Biochemist: The target is 5-carboxymethyl-2-hydroxymuconate isomerase from Endozoicomonas.

Target sequence: MPHCIIEYSADIEQKYSIKELVSGIHQGALESGLFRAEDIKSRAFPCEYFQTAAPDQSFVHVTVRIMKGRTPAQKKGLSQKVLSAAEQIIPDVNILTVEILDIDTDSYSKRVVRKQCE

Starting minibinder: QYAFLDPSLSAEERAQRLSNYIADEYENGFPDSSPEQLQAALEENEKIYASYEKMKRQYPAENEATAREQRAIMKNFREYIEDLRRKLAAQ

Structure prediction before any mutation:
């Protein structure tokens, strides 16, 4: 963990690089100081079909799924770091939201494969 | 040893390091441990908890915000120890 999951109104692709958005949010999570660089995984998904309060109102919603063991203040700081990082990339997106979610540790499974390469 | 027991670090840094330790324990130890490993982890973490409590008394937090954070992290650590007990009991 963590996993940064970015859902965005697809219209923003006309103005913004999604690759840069993913990279910026990934860097925001790293700069929180809560995670090792190798543990962060970030991705984005376009919402091809969406409805908001207005025809031209765009949105980005970021979910950061984390392991248990963080305090309310650490989670608030994390959401603010991620929000601030995204704002730098997408200043004209109408609605930007970030939520932090603890995963269910009892059902969590992980497997890592080490590559035998140079 | 554990960075969160190092008196040369600030109380704020020790608290953050303990938070990192708890998250690592949930991710890397907790899911796949045998009953024997769970029992060993429970005993070790009870000792670590007692050591951190002693450290907190001997080296008070720099300010009230840090003291509150230490209490919140210690509550999370107690929760982790209880989760170890629960998982062991389910074996």

All structures and binding changes discussed here are computational predictions, not measurements.

What does E27K do in the binder's first helix?

Structural biologist: Computed binding goes down. E27 lies against target M1, M67, Y108 and K110, with hydrogen bonds to Y108 and the M1 backbone and a salt bridge to K110. Lysine keeps only M67 from that set. It pairs with target D39 but approaches the positive R36, apparently a poor exchange. The starting design remains the parent.

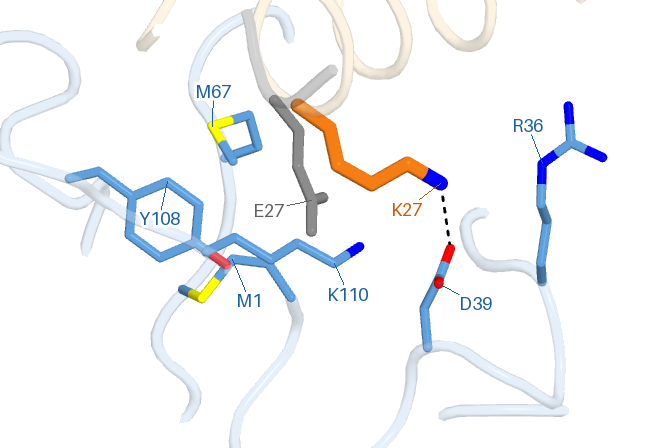
E27K with target M1, R36, D39, M67, Y108 and K110; in close-ups the old side chain is gray, the new one orange and the target's residues blue. Throughout, dashed lines are the polar contacts of just the one model drawn; the text counts only contacts that most of the models share.

Biochemist: And S19N, in the same helix?

Structural biologist: It is predicted to weaken binding greatly. Asparagine, like serine, hydrogen-bonds to target R70, Q74 and the G69 backbone. Binder A23 loses target M67, while binder Y26 and F30 gain contacts. These shifts don't explain so large a drop.

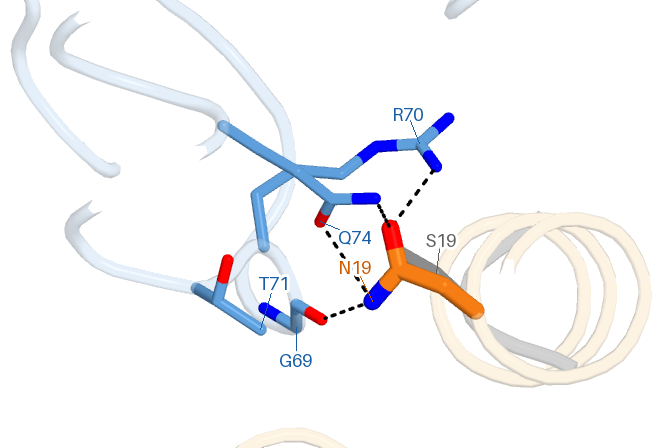
S19N beside target G69, R70, T71 and Q74.

Biochemist: What about A23V, one helical turn along?

Structural biologist: That variant comes out ahead in the prediction and becomes the parent. Alanine reaches only target M67, whereas valine also meets G69 and R70, probably filling spare room against that loop. Binder F30 also settles against target T105, and binder E79 against target K68.

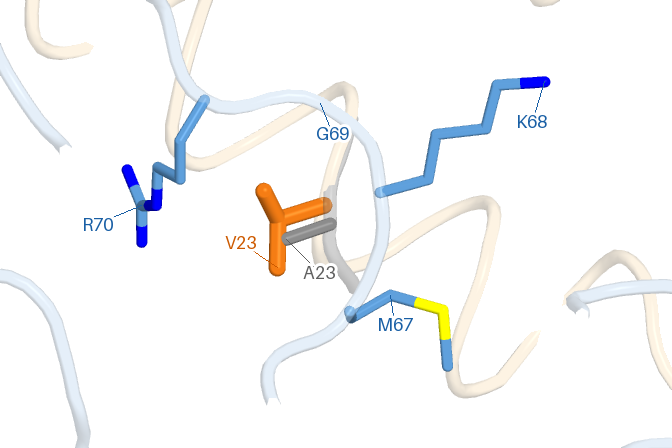
A23V with target M67, K68, G69 and R70.

Biochemist: How does P31N fare, in the loop after that helix?

Structural biologist: Computed binding is about the same, so the parent keeps proline. P31 only grazes target Y108. Asparagine hydrogen-bonds to the backbone of target T105 and Y108, but binder F30 loses its T105 contact, which may offset the gain.

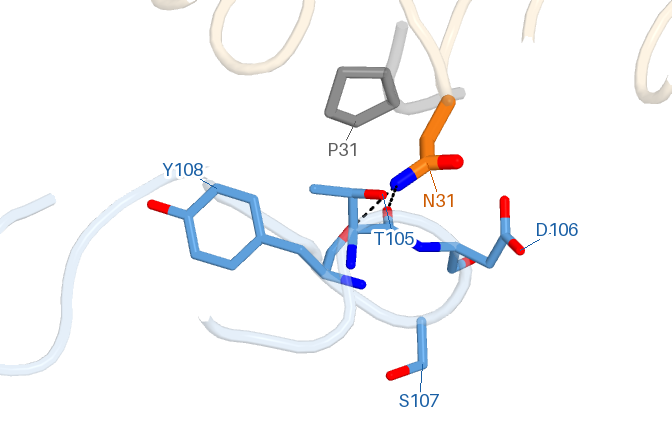
P31N near target T105, D106, S107 and Y108.

Biochemist: Back in the first helix, what happens with Y26K?

Structural biologist: The variant is expected to be a weaker binder. Tyrosine rests against target M67, K68 and T105, while lysine offers just a hydrogen bond to the K68 backbone. Binder S19 and N76 also lose backbone bonds to target G69 and R70, respectively, so the ring may help seat this whole loop.

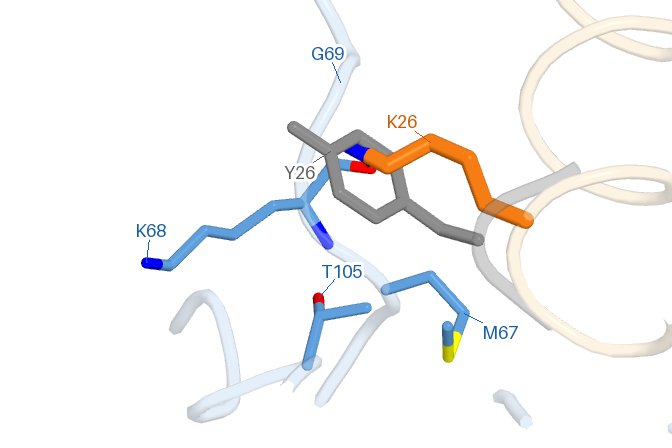
Y26K with target M67, K68, G69 and T105.

Biochemist: And I73V, in the binder's third helix?

Structural biologist: Computed binding goes up, and I73V joins A23V in the parent. Isoleucine sits against target T71, which the shorter valine hardly reaches. The contacts don't show why that helps.

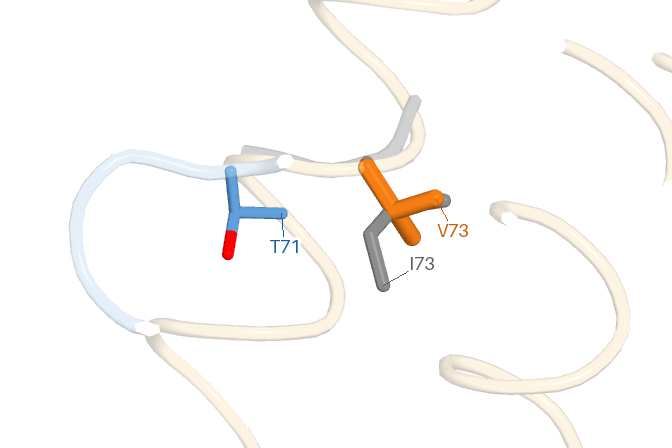
I73V beside target T71.

Biochemist: What does F30Y do in the binder's loop?

Structural biologist: The prediction is essentially unchanged, and phenylalanine stays. Either ring lies against target T105, and tyrosine's hydroxyl adds a hydrogen bond to target D106. That bond may do little more than replace bonds to water.

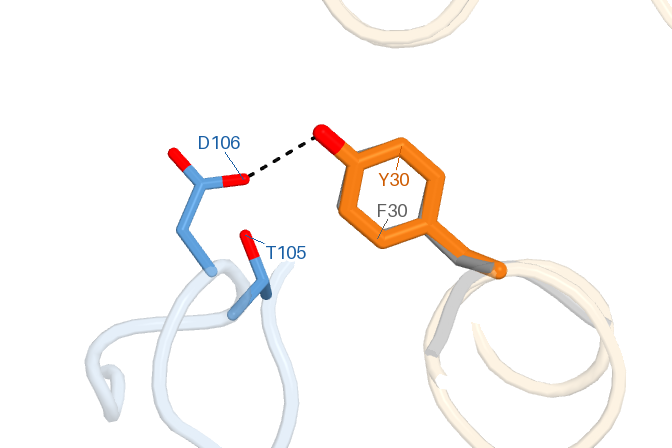
F30Y with target T105 and D106.

Biochemist: How about V23Y?

Structural biologist: It comes out behind the parent in the prediction. Tyrosine keeps target M67 and R70, reaches F35 and I66, and bonds to the M67 backbone. However, it gives up valine's contact with target G69, and binder N76 loses its bond to that residue's backbone. The bulky ring may disturb the fit along the loop.

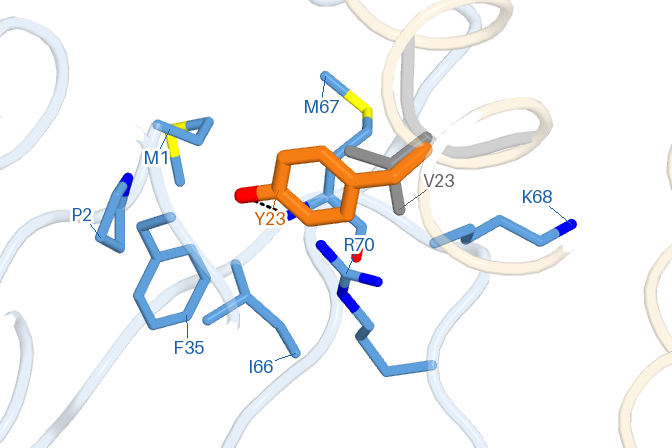
V23Y among target residues including F35, I66, M67 and R70.

Biochemist: What is the result for N20S/E27R?

Structural biologist: The pair is predicted to weaken binding. Serine drops N20's hydrogen bond to target R70. Arginine keeps target M67 but loses glutamate's links to M1, Y108 and K110, and brings positive charge near R70. Binder S19 and N28 lose hydrogen bonds too. This resembles E27K, though either replacement could contribute.

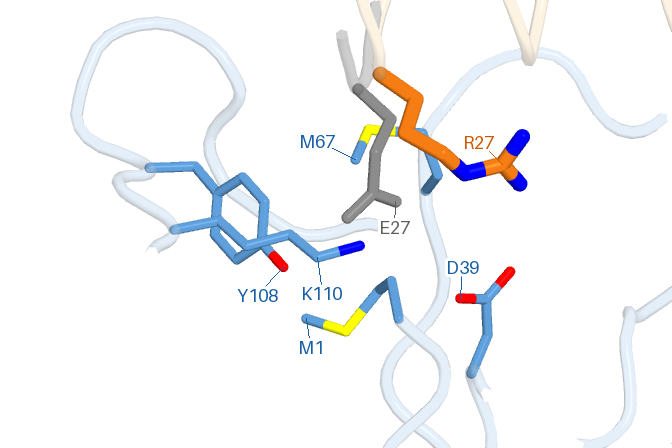
E27R with target M1, D39, M67, Y108 and K110.

Biochemist: And Y26W?

Structural biologist: Computed binding goes down. Tryptophan retains target M67, K68 and T105 and adds G69. Around it, binder F30 loses target T105, and binder D83 trades its salt bridge with target K68 for a position near the negative D106. The larger ring seems to fit at its neighbors' expense.

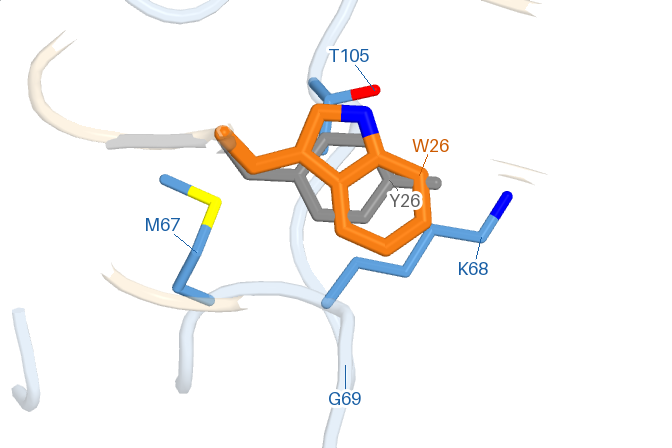
Y26W against target M67, K68, G69 and T105.

Biochemist: What comes of Y26E/N76Q?

Structural biologist: That variant falls far behind in the prediction. In the parent, Y26 covers target M67, K68 and T105, while N76, in the third helix, bonds to the backbone of target G69 and R70. The variant cannot be placed reliably on the target, so its contacts are unknown, and neither replacement can be singled out.

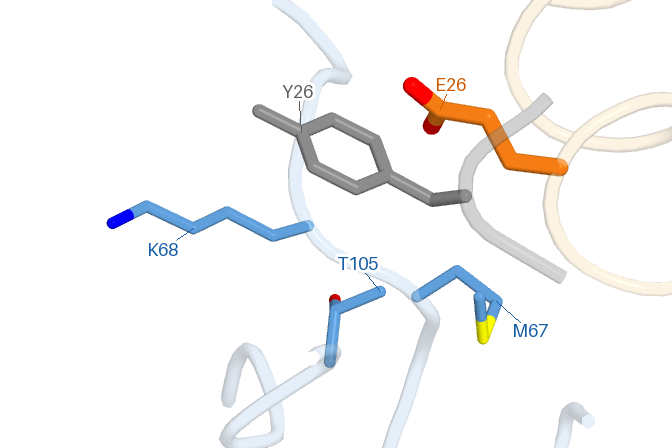
Y26E with target M67, K68 and T105.

Biochemist: How does Y26W/E79K compare with the parent?

Structural biologist: It is expected to be a much weaker binder. Tryptophan brings the same shifts as before, and lysine in the third helix abandons E79's salt bridge to target K68 without finding a lasting partner. Since Y26W alone costs less on the same parent, E79K appears to add harm, plausibly by removing the negative charge facing K68.

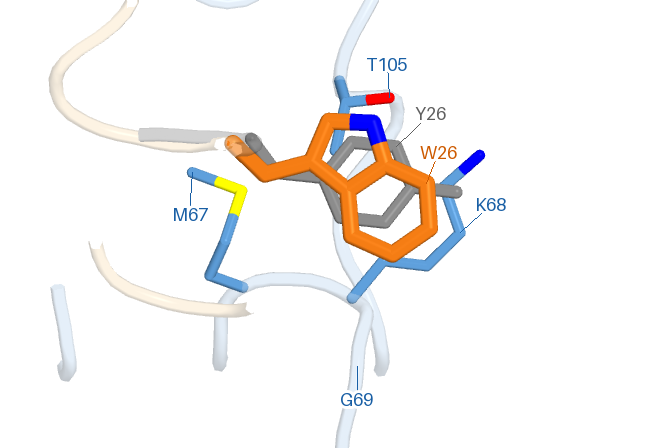
Y26W beside target M67, K68, G69 and T105.

Biochemist: What about V23A?

Structural biologist: Returning to alanine is predicted to weaken binding, so valine stays. Position 23 loses target G69 and R70 and keeps only M67. New contacts from binder Q16 and I22 apparently don't compensate. With V23Y, this suggests a space suited to a medium-sized side chain.

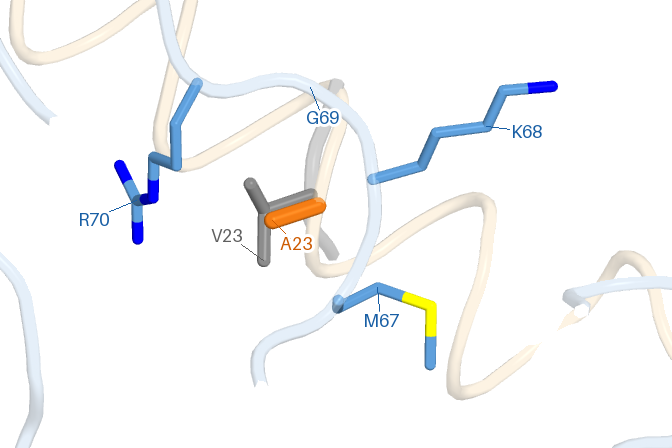
V23A with target M67, K68, G69 and R70.

Biochemist: And N20D/I22Q, both in the first helix?

Structural biologist: Computed binding goes down. Aspartate turns N20's hydrogen bond with target R70 into a salt bridge, and glutamine, like isoleucine, only brushes target G69. Binder V73 gains contact with target T71, but binder N76 loses its bond to the G69 backbone. That loss may matter, though the replacements' effects can't be separated.

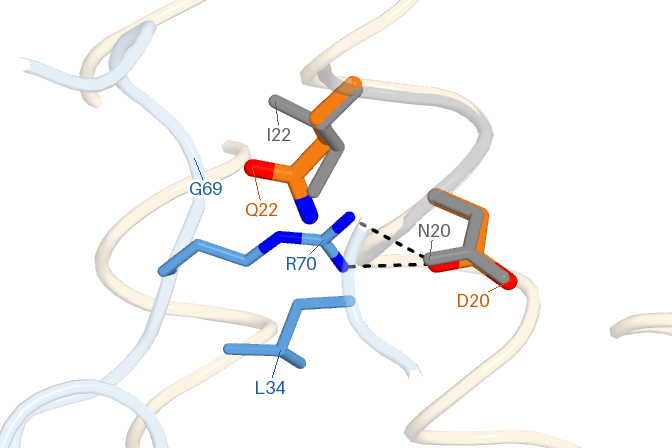
N20D/I22Q near target L34, G69 and R70.

Biochemist: What does Y26Q do?

Structural biologist: It is predicted to weaken binding sharply. Glutamine touches target M67 and bonds to the K68 backbone, but lacks the ring's packing against K68 and T105. Binder E27 also loses packing with target Y108, and binder N28 its bond to target K110. As with lysine, a backbone bond seems a poor substitute for a broad aromatic face.

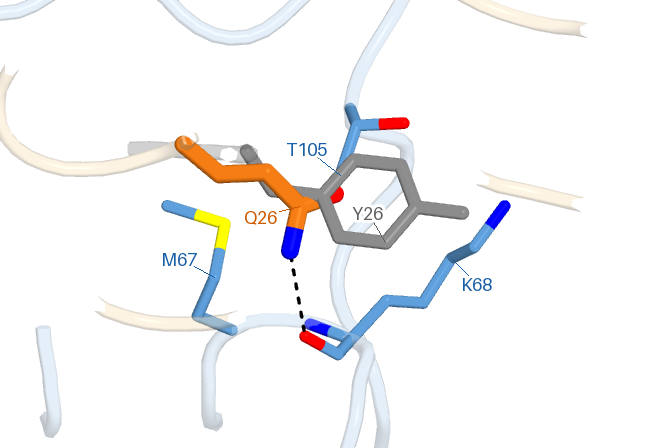
Y26Q with target M67, K68 and T105.

Biochemist: How does Q16F/P31N fare?

Structural biologist: It comes out ahead in the prediction, and both replacements enter the parent. In the first helix, Q16 skims target G33, R70 and Q74; phenylalanine does likewise and also brushes L34. N31 again bonds to the backbone of target T105 and Y108, this time with binder F30 keeping its contact, although binder S19 loses its bond to target G69. P31N alone is neutral on an earlier parent and Q16F never appears alone, so the gain could reflect phenylalanine or the combination.

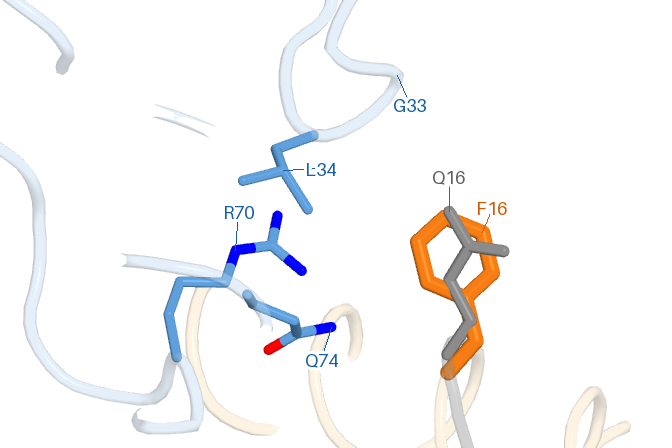
Q16F near target G33, L34, R70 and Q74.

Biochemist: And Y26L/F30K?

Structural biologist: Computed binding goes down steeply. Leucine keeps target K68 and T105 but misses M67, and lysine gives up F30's hold on T105. Binder K87 gains a salt bridge to target D106, while binder D83 loses target K68 and sits near that same acid. Removing both rings probably leaves this patch poorly covered, but their shares are unknown.

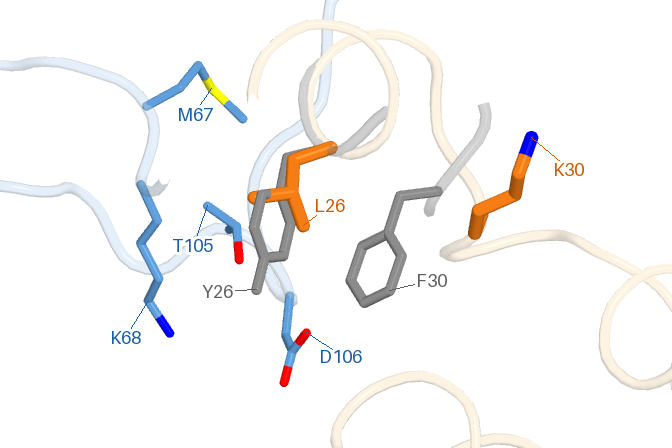
Y26L/F30K with target M67, K68, T105 and D106.

Biochemist: Which design is best overall?

Structural biologist: The one carrying Q16F/A23V/P31N/I73V, which is expected to be a much stronger binder than the starting design and has a confidently predicted interface.

Its sequence: QYAFLDPSLSAEERAFRLSNYIVDEYENGFNDSSPEQLQAALEENEKIYASYEKMKRQYPAENEATAREQRAVMKNFREYIEDLRRKLAAQ

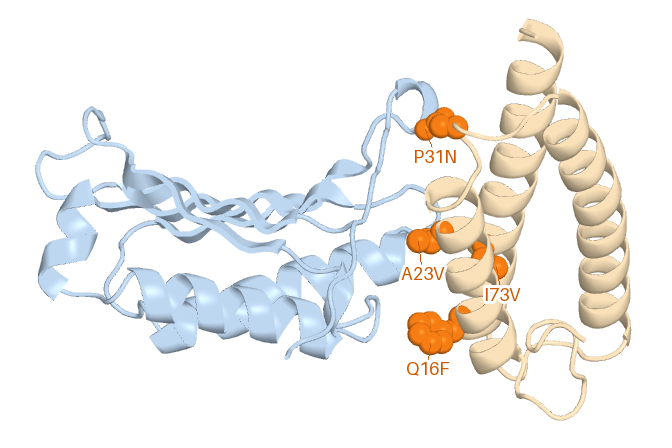
The final complex, with the target pale blue, the binder pale orange and the side chains of Q16F/A23V/P31N/I73V as orange spheres.

Biochemist: So what does this target want from a binder?

Structural biologist: The predictions favor a close fit along the target loop from M67 to T71. At binder position 23, that means valine over the smaller alanine or the bulkier tyrosine. At 26 it means tyrosine, spanning target M67, K68 and T105; every variant replacing it falls behind, even with tryptophan. At 30, either phenylalanine or tyrosine serves against target T105.

Around that core, the favored design sets acids opposite the target's lysines, binder E27 at K110 and binder E79 and D83 at K68, while binder R86 pairs with target D106. Small polar binder residues supply hydrogen bonds: S19 and N20 to target R70, N28 to target K110, and N76 to the loop's backbone. Binder E69 and A72 meet target T71. At the edges, the predictions favor binder V73 and the F16/N31 pair, for less clear reasons.

They disfavor positive charge at binder 27 or 79, asparagine at 19, and both paired replacements involving N20. An added hydrogen bond, salt bridge or larger ring need not raise computed binding, especially when neighboring residues lose their own contacts.